# Fitting a minibinder to amantadine-binding protein

How does a small protein grip a helical surface where leucine, isoleucine and valine lie beside charged lysine and glutamate? It must cover the greasy side chains without crowding them or cutting the charges off from water and partners. That is the problem posed by amantadine-binding protein, a synthetic construct, to a 75-residue minibinder.

Target sequence: GSHMGDAQDKLKYLVKQLERALRELKKSLDELERSLEELEKNPSEDALVENNRLNVENNKIIVEVLRIILELAKASAKLA

Starting binder: DELVERLREVADDDPETDELIEELVRRGRGHEAIPVLAERILATGSIRLIEYFIAAVKEFPEFQERQQRRQRRRR

Every structure and every effect on binding described here comes from computation, not from experiment. All substitutions are in the binder, and each mutant is built on, and compared with, the best design so far.

## Along the binder's helix 4

Problem: In the binder, I50 rests on the target's L18, L22 and I69, and F63 on the target's K12 and V15. Where does I50M+F63I stand against the starting design in predicted binding?

Solution: Far behind. M50 trades the target's L18 for V65, I63 makes no lasting contact, and the binder's E62 loses a backbone hydrogen bond to the target's Q8. Either substitution could be responsible.

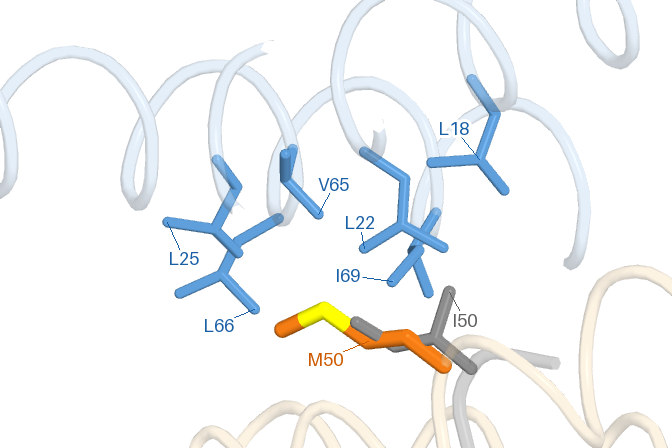
Position 50 in I50M, with the old side chain gray, the new one orange, and target residues, including L18, L22, V65 and I69, blue. Throughout, dashed lines are the polar contacts of just the one model drawn; the text follows the consensus of the predictions, so the two can differ.

Problem: The binder's P61 has no lasting contact with the target. Is P61I predicted to be an improvement?

Solution: Yes, and it is carried forward. I61 lies against the target's L11 and K12, and the binder's E65 gains a salt bridge to that lysine, although the binder's E62 and F63 lose contacts. Isoleucine probably helps by adding nonpolar surface and restoring the backbone hydrogen-bond donor that proline denies a helix.

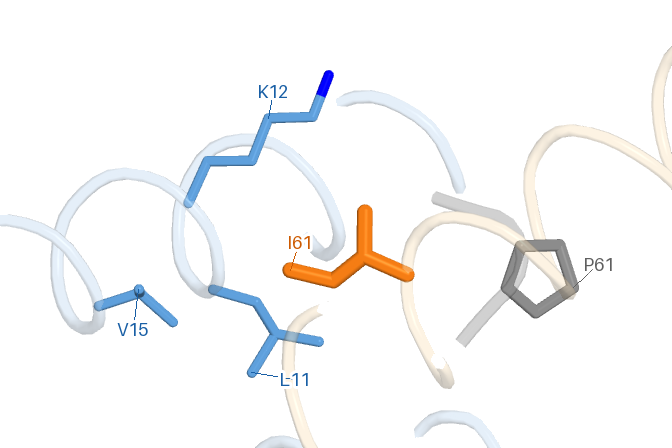
P61I beside the target's L11, K12 and V15.

Problem: The binder's E51 forms a salt bridge with the target's K26. Could E51K boost affinity?

Solution: No, it is predicted to reduce binding. K51 finds no partner, and the binder's I54 slips off the target's E19. The likely cause is that an attractive pair has become two positive charges.

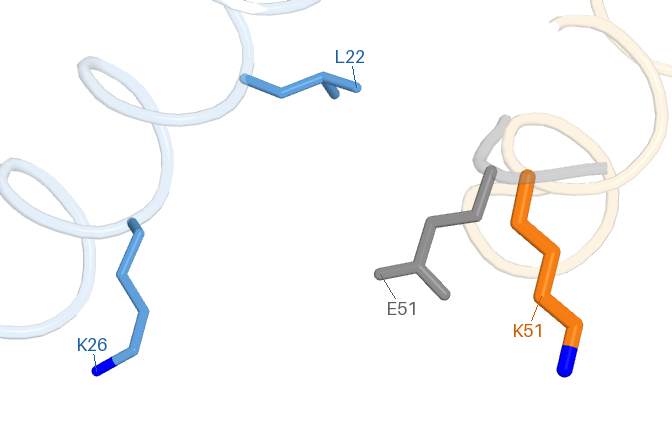
E51K with the target's L22 and K26.

## Facing the target's L18, I69 and L72

Problem: The binder's F53 nestles among the target's L18, I69 and L72. Claim: F53T is a better binder than the best design so far. Agree or disagree?

Solution: Disagree; it is predicted to bind far worse. T53 holds none of those contacts, and the binder's F60 leaves the target's S76. Small, polar threonine presumably leaves the hydrophobic space unfilled.

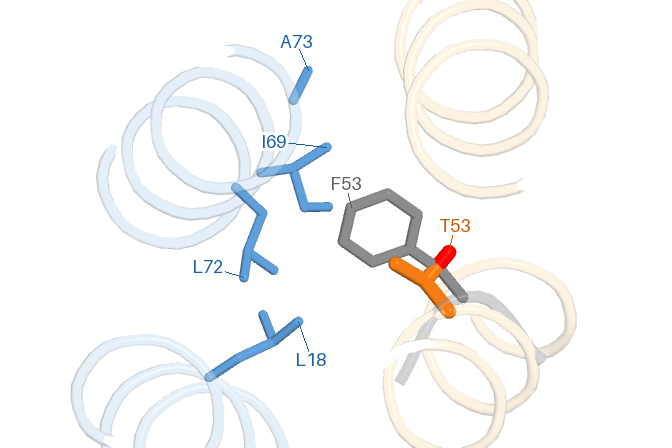
F53T with the target's L18, I69, L72 and A73.

Problem: F53I puts a branched hydrocarbon where the ring meets the target's L18, I69 and L72. What verdict would you give it?

Solution: Strongly unfavourable; predicted binding falls a long way. I53 keeps only the target's I69, and the binder's F60 again leaves the target's S76. This suggests that reach and shape matter as well as greasiness.

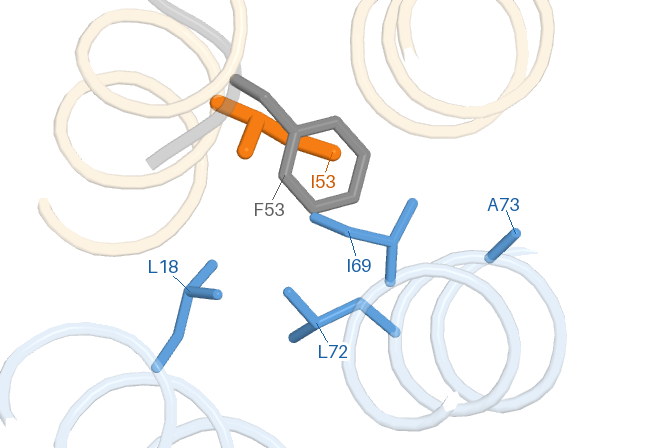
F53I with the target's L18, I69, L72 and A73.

Problem: F53E offers the same target residues a carboxylate in place of the ring. Where does this mutant stand?

Solution: Behind the best design so far in predicted binding. E53 only grazes the target's L18, I69 and L72, and a charge probably suits them poorly. The binder's I54 and V57 gain contacts, but these do not clearly explain why the setback is smaller than with threonine or isoleucine.

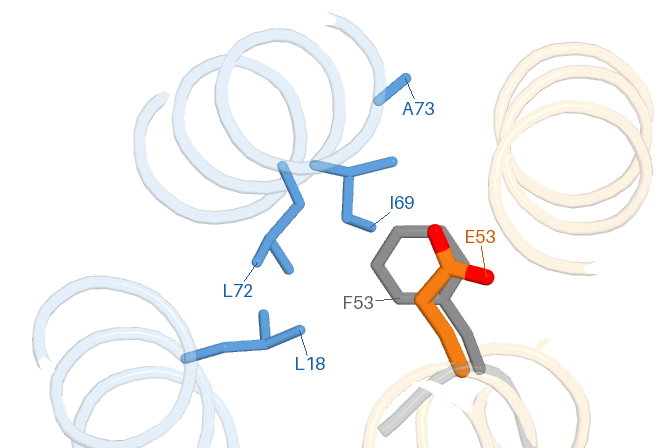
F53E with the target's L18, I69, L72 and A73.

## The flanks of the central patch

Problem: The binder's Q68 brushes the target's M4, G5 and Q8. Is Q68Y predicted to be an improvement?

Solution: No, it is roughly equal and is not kept. Y68 settles against the target's M4, but a contact at this edge of the site may be too exposed to add much.

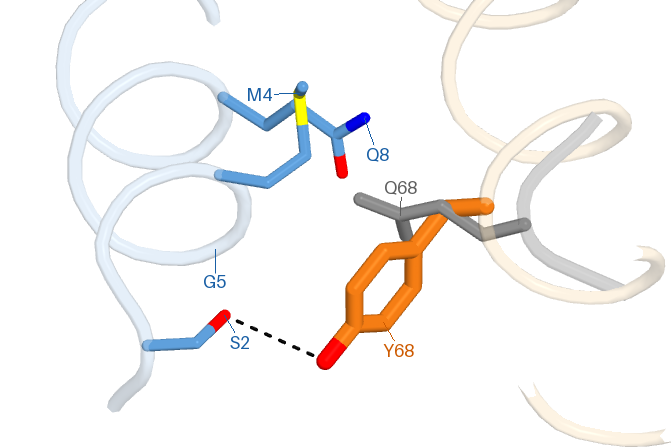
Q68Y near the target's M4, G5 and Q8.

Problem: On helix 3, the binder's L42 leans on the target's L66. Could L42I boost affinity?

Solution: No, predicted binding stays level, and leucine remains. I42 meets the target's L70 instead, apparently exchanging one hydrophobic contact for a similar one.

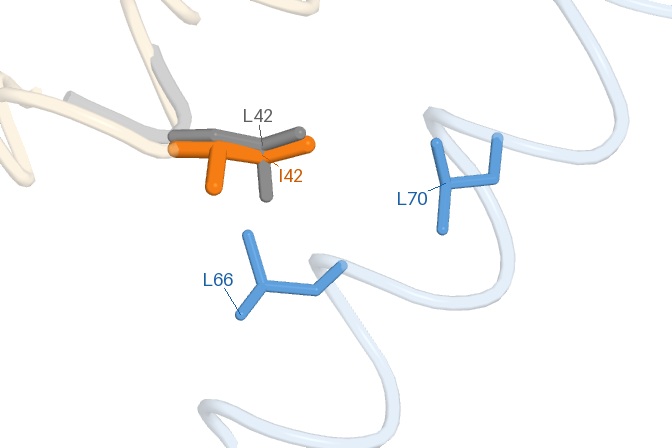
L42I with the target's L66 and L70.

Problem: The binder's I54 touches the target's L18 and E19, and its V57 touches the target's V15. Claim: I54Y+V57M binds better. Agree or disagree?

Solution: Disagree; it is predicted to bind worse. Y54 spreads to the target's V15 and L22 and hydrogen-bonds to E19, while M57 extends to the target's L72 and S76. However, the binder's I34 loses the target's A73 and S76. The added bulk may push helix 3 away, though neither substitution can be blamed alone.

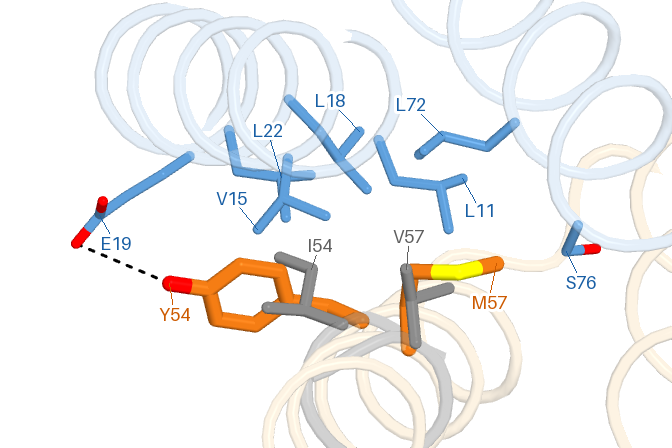
I54Y+V57M with target residues including V15, L18, E19, L22, L72 and S76.

Problem: The binder's E51 pairs with the target's K26, and its Q68 skims the target's M4, G5 and Q8. What verdict would you give E51L+Q68S?

Solution: Unfavourable; predicted binding goes down. S68 hydrogen-bonds to the target's Q8, but L51 makes no lasting contact. Losing the salt bridge is a plausible cause, in keeping with E51K, although this pair does not isolate it.

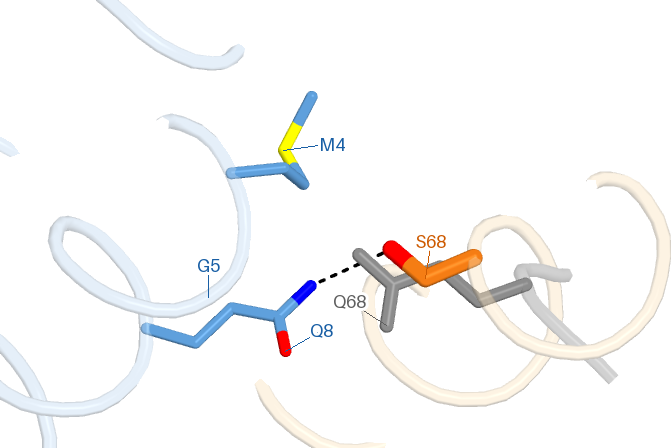
Q68S near the target's M4, G5 and Q8.

## The outer surface and the helix 3 and helix 4 contacts

Problem: Neither E5, on the binder's helix 1, nor E59, on its helix 4, stays in touch with the target. Where does E5R+E59L stand?

Solution: Ahead in predicted binding, so both substitutions join P61I. Neither new side chain engages the target, although the binder's I47 now reaches the target's L29. The contacts do little to explain the gain. A change in the binder's charge or helix stability is possible, and the credit belongs to the pair.

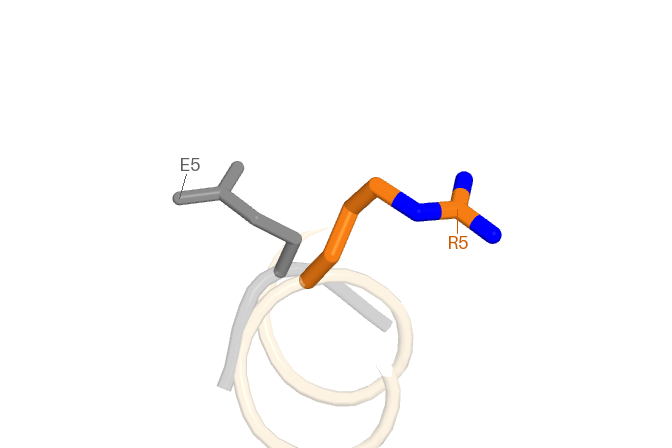
E5R, with no target residue close enough to be drawn.

Problem: The binder's I34 covers the target's A73 and S76, and its I61 meets the target's L11 and K12. Is I34V+I61M predicted to be an improvement?

Solution: No, it is a step backward. V34 keeps only the target's A73. M61 retains its partners, but the binder's F60 loses the target's L11. Shortening one side chain or making the other more flexible could each loosen the fit.

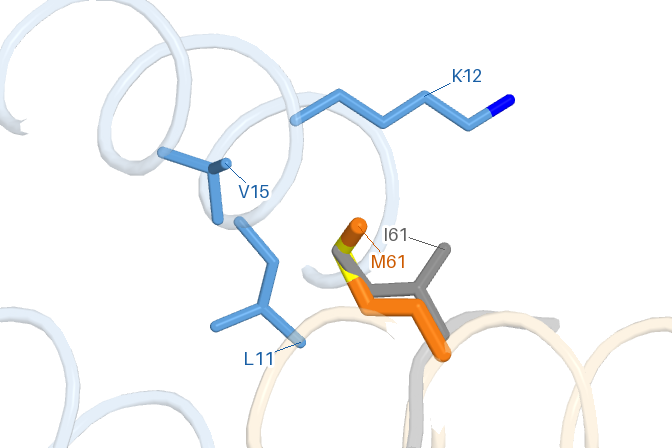
I61M beside the target's L11, K12 and V15.

Problem: The binder's L42 still rests on the target's L66. Could L42M boost affinity?

Solution: No, binding is expected to stay level, and the substitution is left out. M42 spans the target's L66 and L70, while the binder's I47 loses the target's L29. Together with L42I, this suggests a position tolerant of medium-sized hydrophobic side chains.

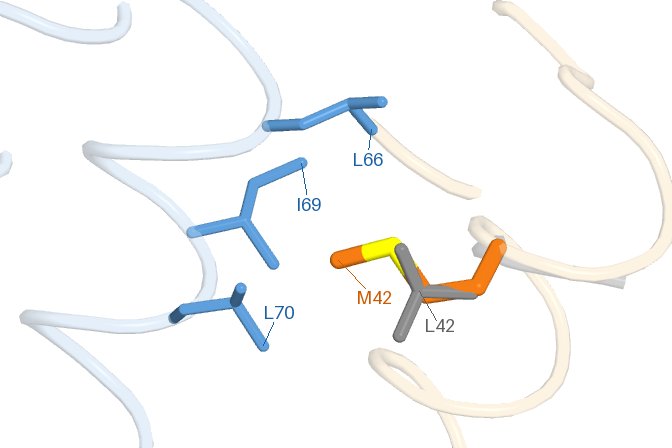
L42M with the target's L66, I69 and L70.

Problem: The binder's F53 contacts the target's L18, I69 and L72, and its I61 contacts the target's L11 and K12. Claim: F53L+I61M binds better. Agree or disagree?

Solution: Disagree; predicted binding is far worse. L53 misses the target's L18, and the binder's I34, I47 and F60 each lose a contact, while M61 keeps its partners. The other mutants at position 53 make the missing ring a likely cause, but I61M may contribute.

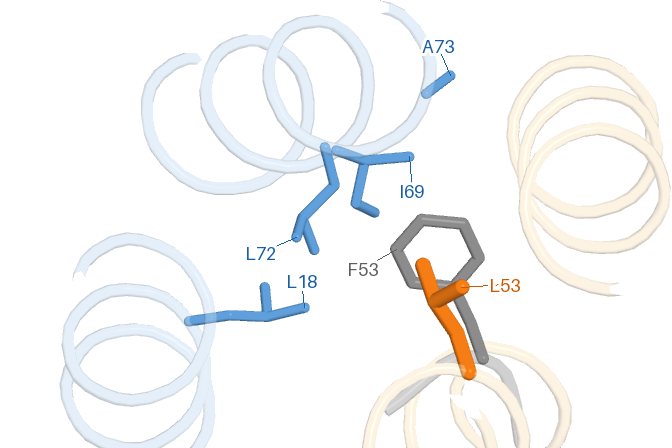
F53L with the target's L18, I69, L72 and A73.

Problem: F53W enlarges the aromatic ring that sits among the target's L18, I69 and L72. What verdict would you give it?

Solution: Strongly unfavourable as predicted, though the modelling finds no reliable bound arrangement, so the new contacts are unknown. Tryptophan may be too large for a space that smaller side chains fill poorly.

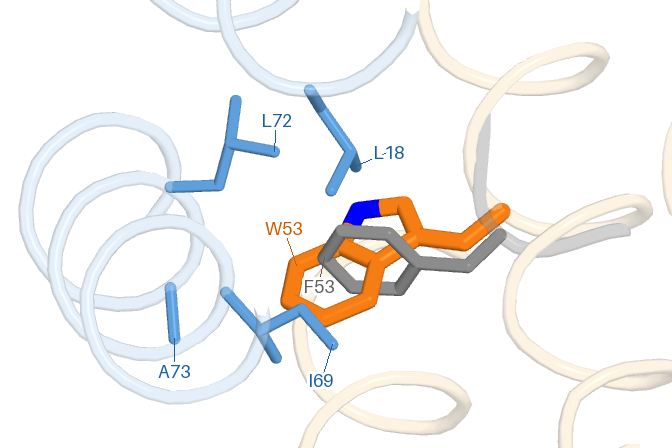
F53W with the target's L18, I69, L72 and A73.

Problem: E32, on the binder's helix 3, has no lasting target contact. Where does E32V stand?

Solution: Level with the best design so far in predicted binding, and it is not adopted. V32 also stays clear of the target, which probably explains the small effect. Nearby, the binder's L42 gains the target's L70 and the binder's I34 loses the target's A73.

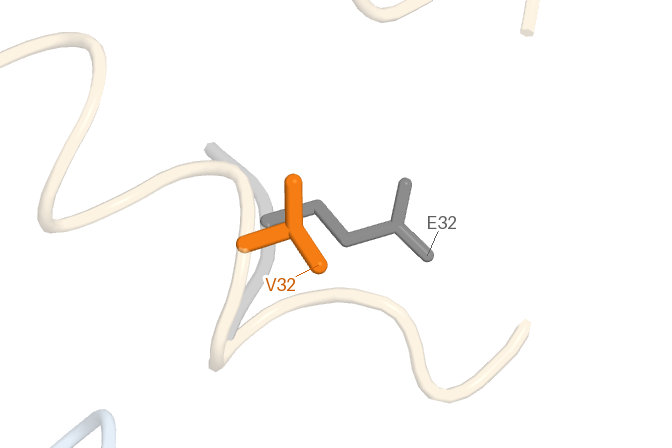
E32V, with no target residue close enough to be drawn.

Problem: The binder's I34 lies on the target's A73 and S76, and its A38 lightly touches the target's I69 and A73. Is I34G+A38F predicted to be an improvement?

Solution: No, it is a large step backward. F38 reaches the target's I69 and L70, but G34 loses contact, and the binder's I47 comes away from the target's L22, L25 and L29. The ring may act as a wedge, or glycine may leave a gap and weaken the helix.

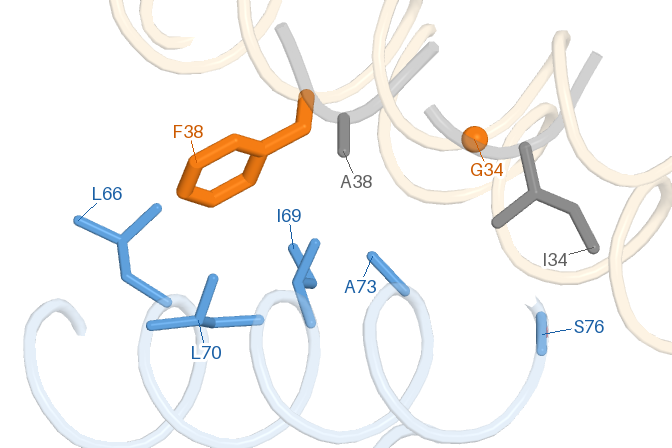
I34G+A38F with the target's L66, I69, L70, A73 and S76.

Problem: The binder's H31 touches the target's A80, and its I54 touches the target's L18 and E19. Could H31Q+I54M boost affinity?

Solution: No, it is predicted to reduce binding. Q31 and M54 keep the same partners, so the contacts do not explain the decline, and it cannot be assigned to either substitution.

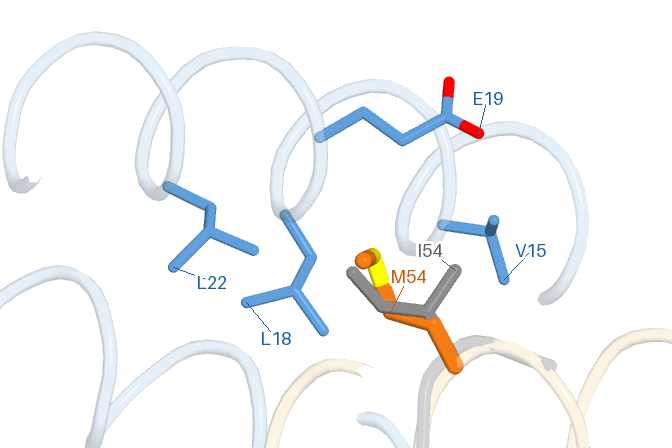
I54M with the target's V15, L18, E19 and L22.

## What this target wants from a binder

The best design overall is E5R+E59L+P61I. It has a confidently modelled interface and is predicted to bind far better than the starting design.

Final binder: DELVRRLREVADDDPETDELIEELVRRGRGHEAIPVLAERILATGSIRLIEYFIAAVKLFIEFQERQQRRQRRRR

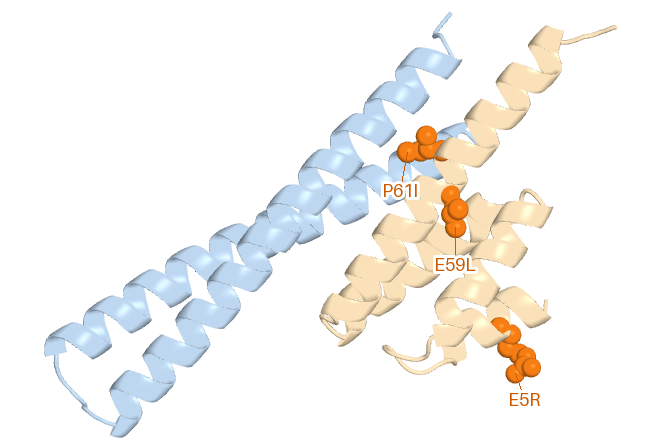
The whole final complex, with the target pale blue, the binder pale orange and the side chains that differ from the start as orange spheres.

The predictions favor a closely fitted hydrophobic core. At its centre, binder position 53 needs phenylalanine against the target's L18, I69 and L72; the smaller, charged and larger replacements all fare worse. Around it, the binder's I34, I41, I47, I50, I54, V57 and F60 cover the target's helices, though none is tested alone. Position 61 favors isoleucine over proline beside the target's L11 and K12, while position 42 accepts leucine, isoleucine or methionine.

At the rim, the predictions favor an acid at binder position 51, opposite the target's K26. The binder's K58 and E65 also pair with the target's E19 and K12. Away from the contact surface, the binder's R5 and L59 are favored together, for unclear reasons.

The predictions argue against replacing F53, placing a positive charge opposite the target's K26, and adding bulk that wins local contacts while loosening those elsewhere.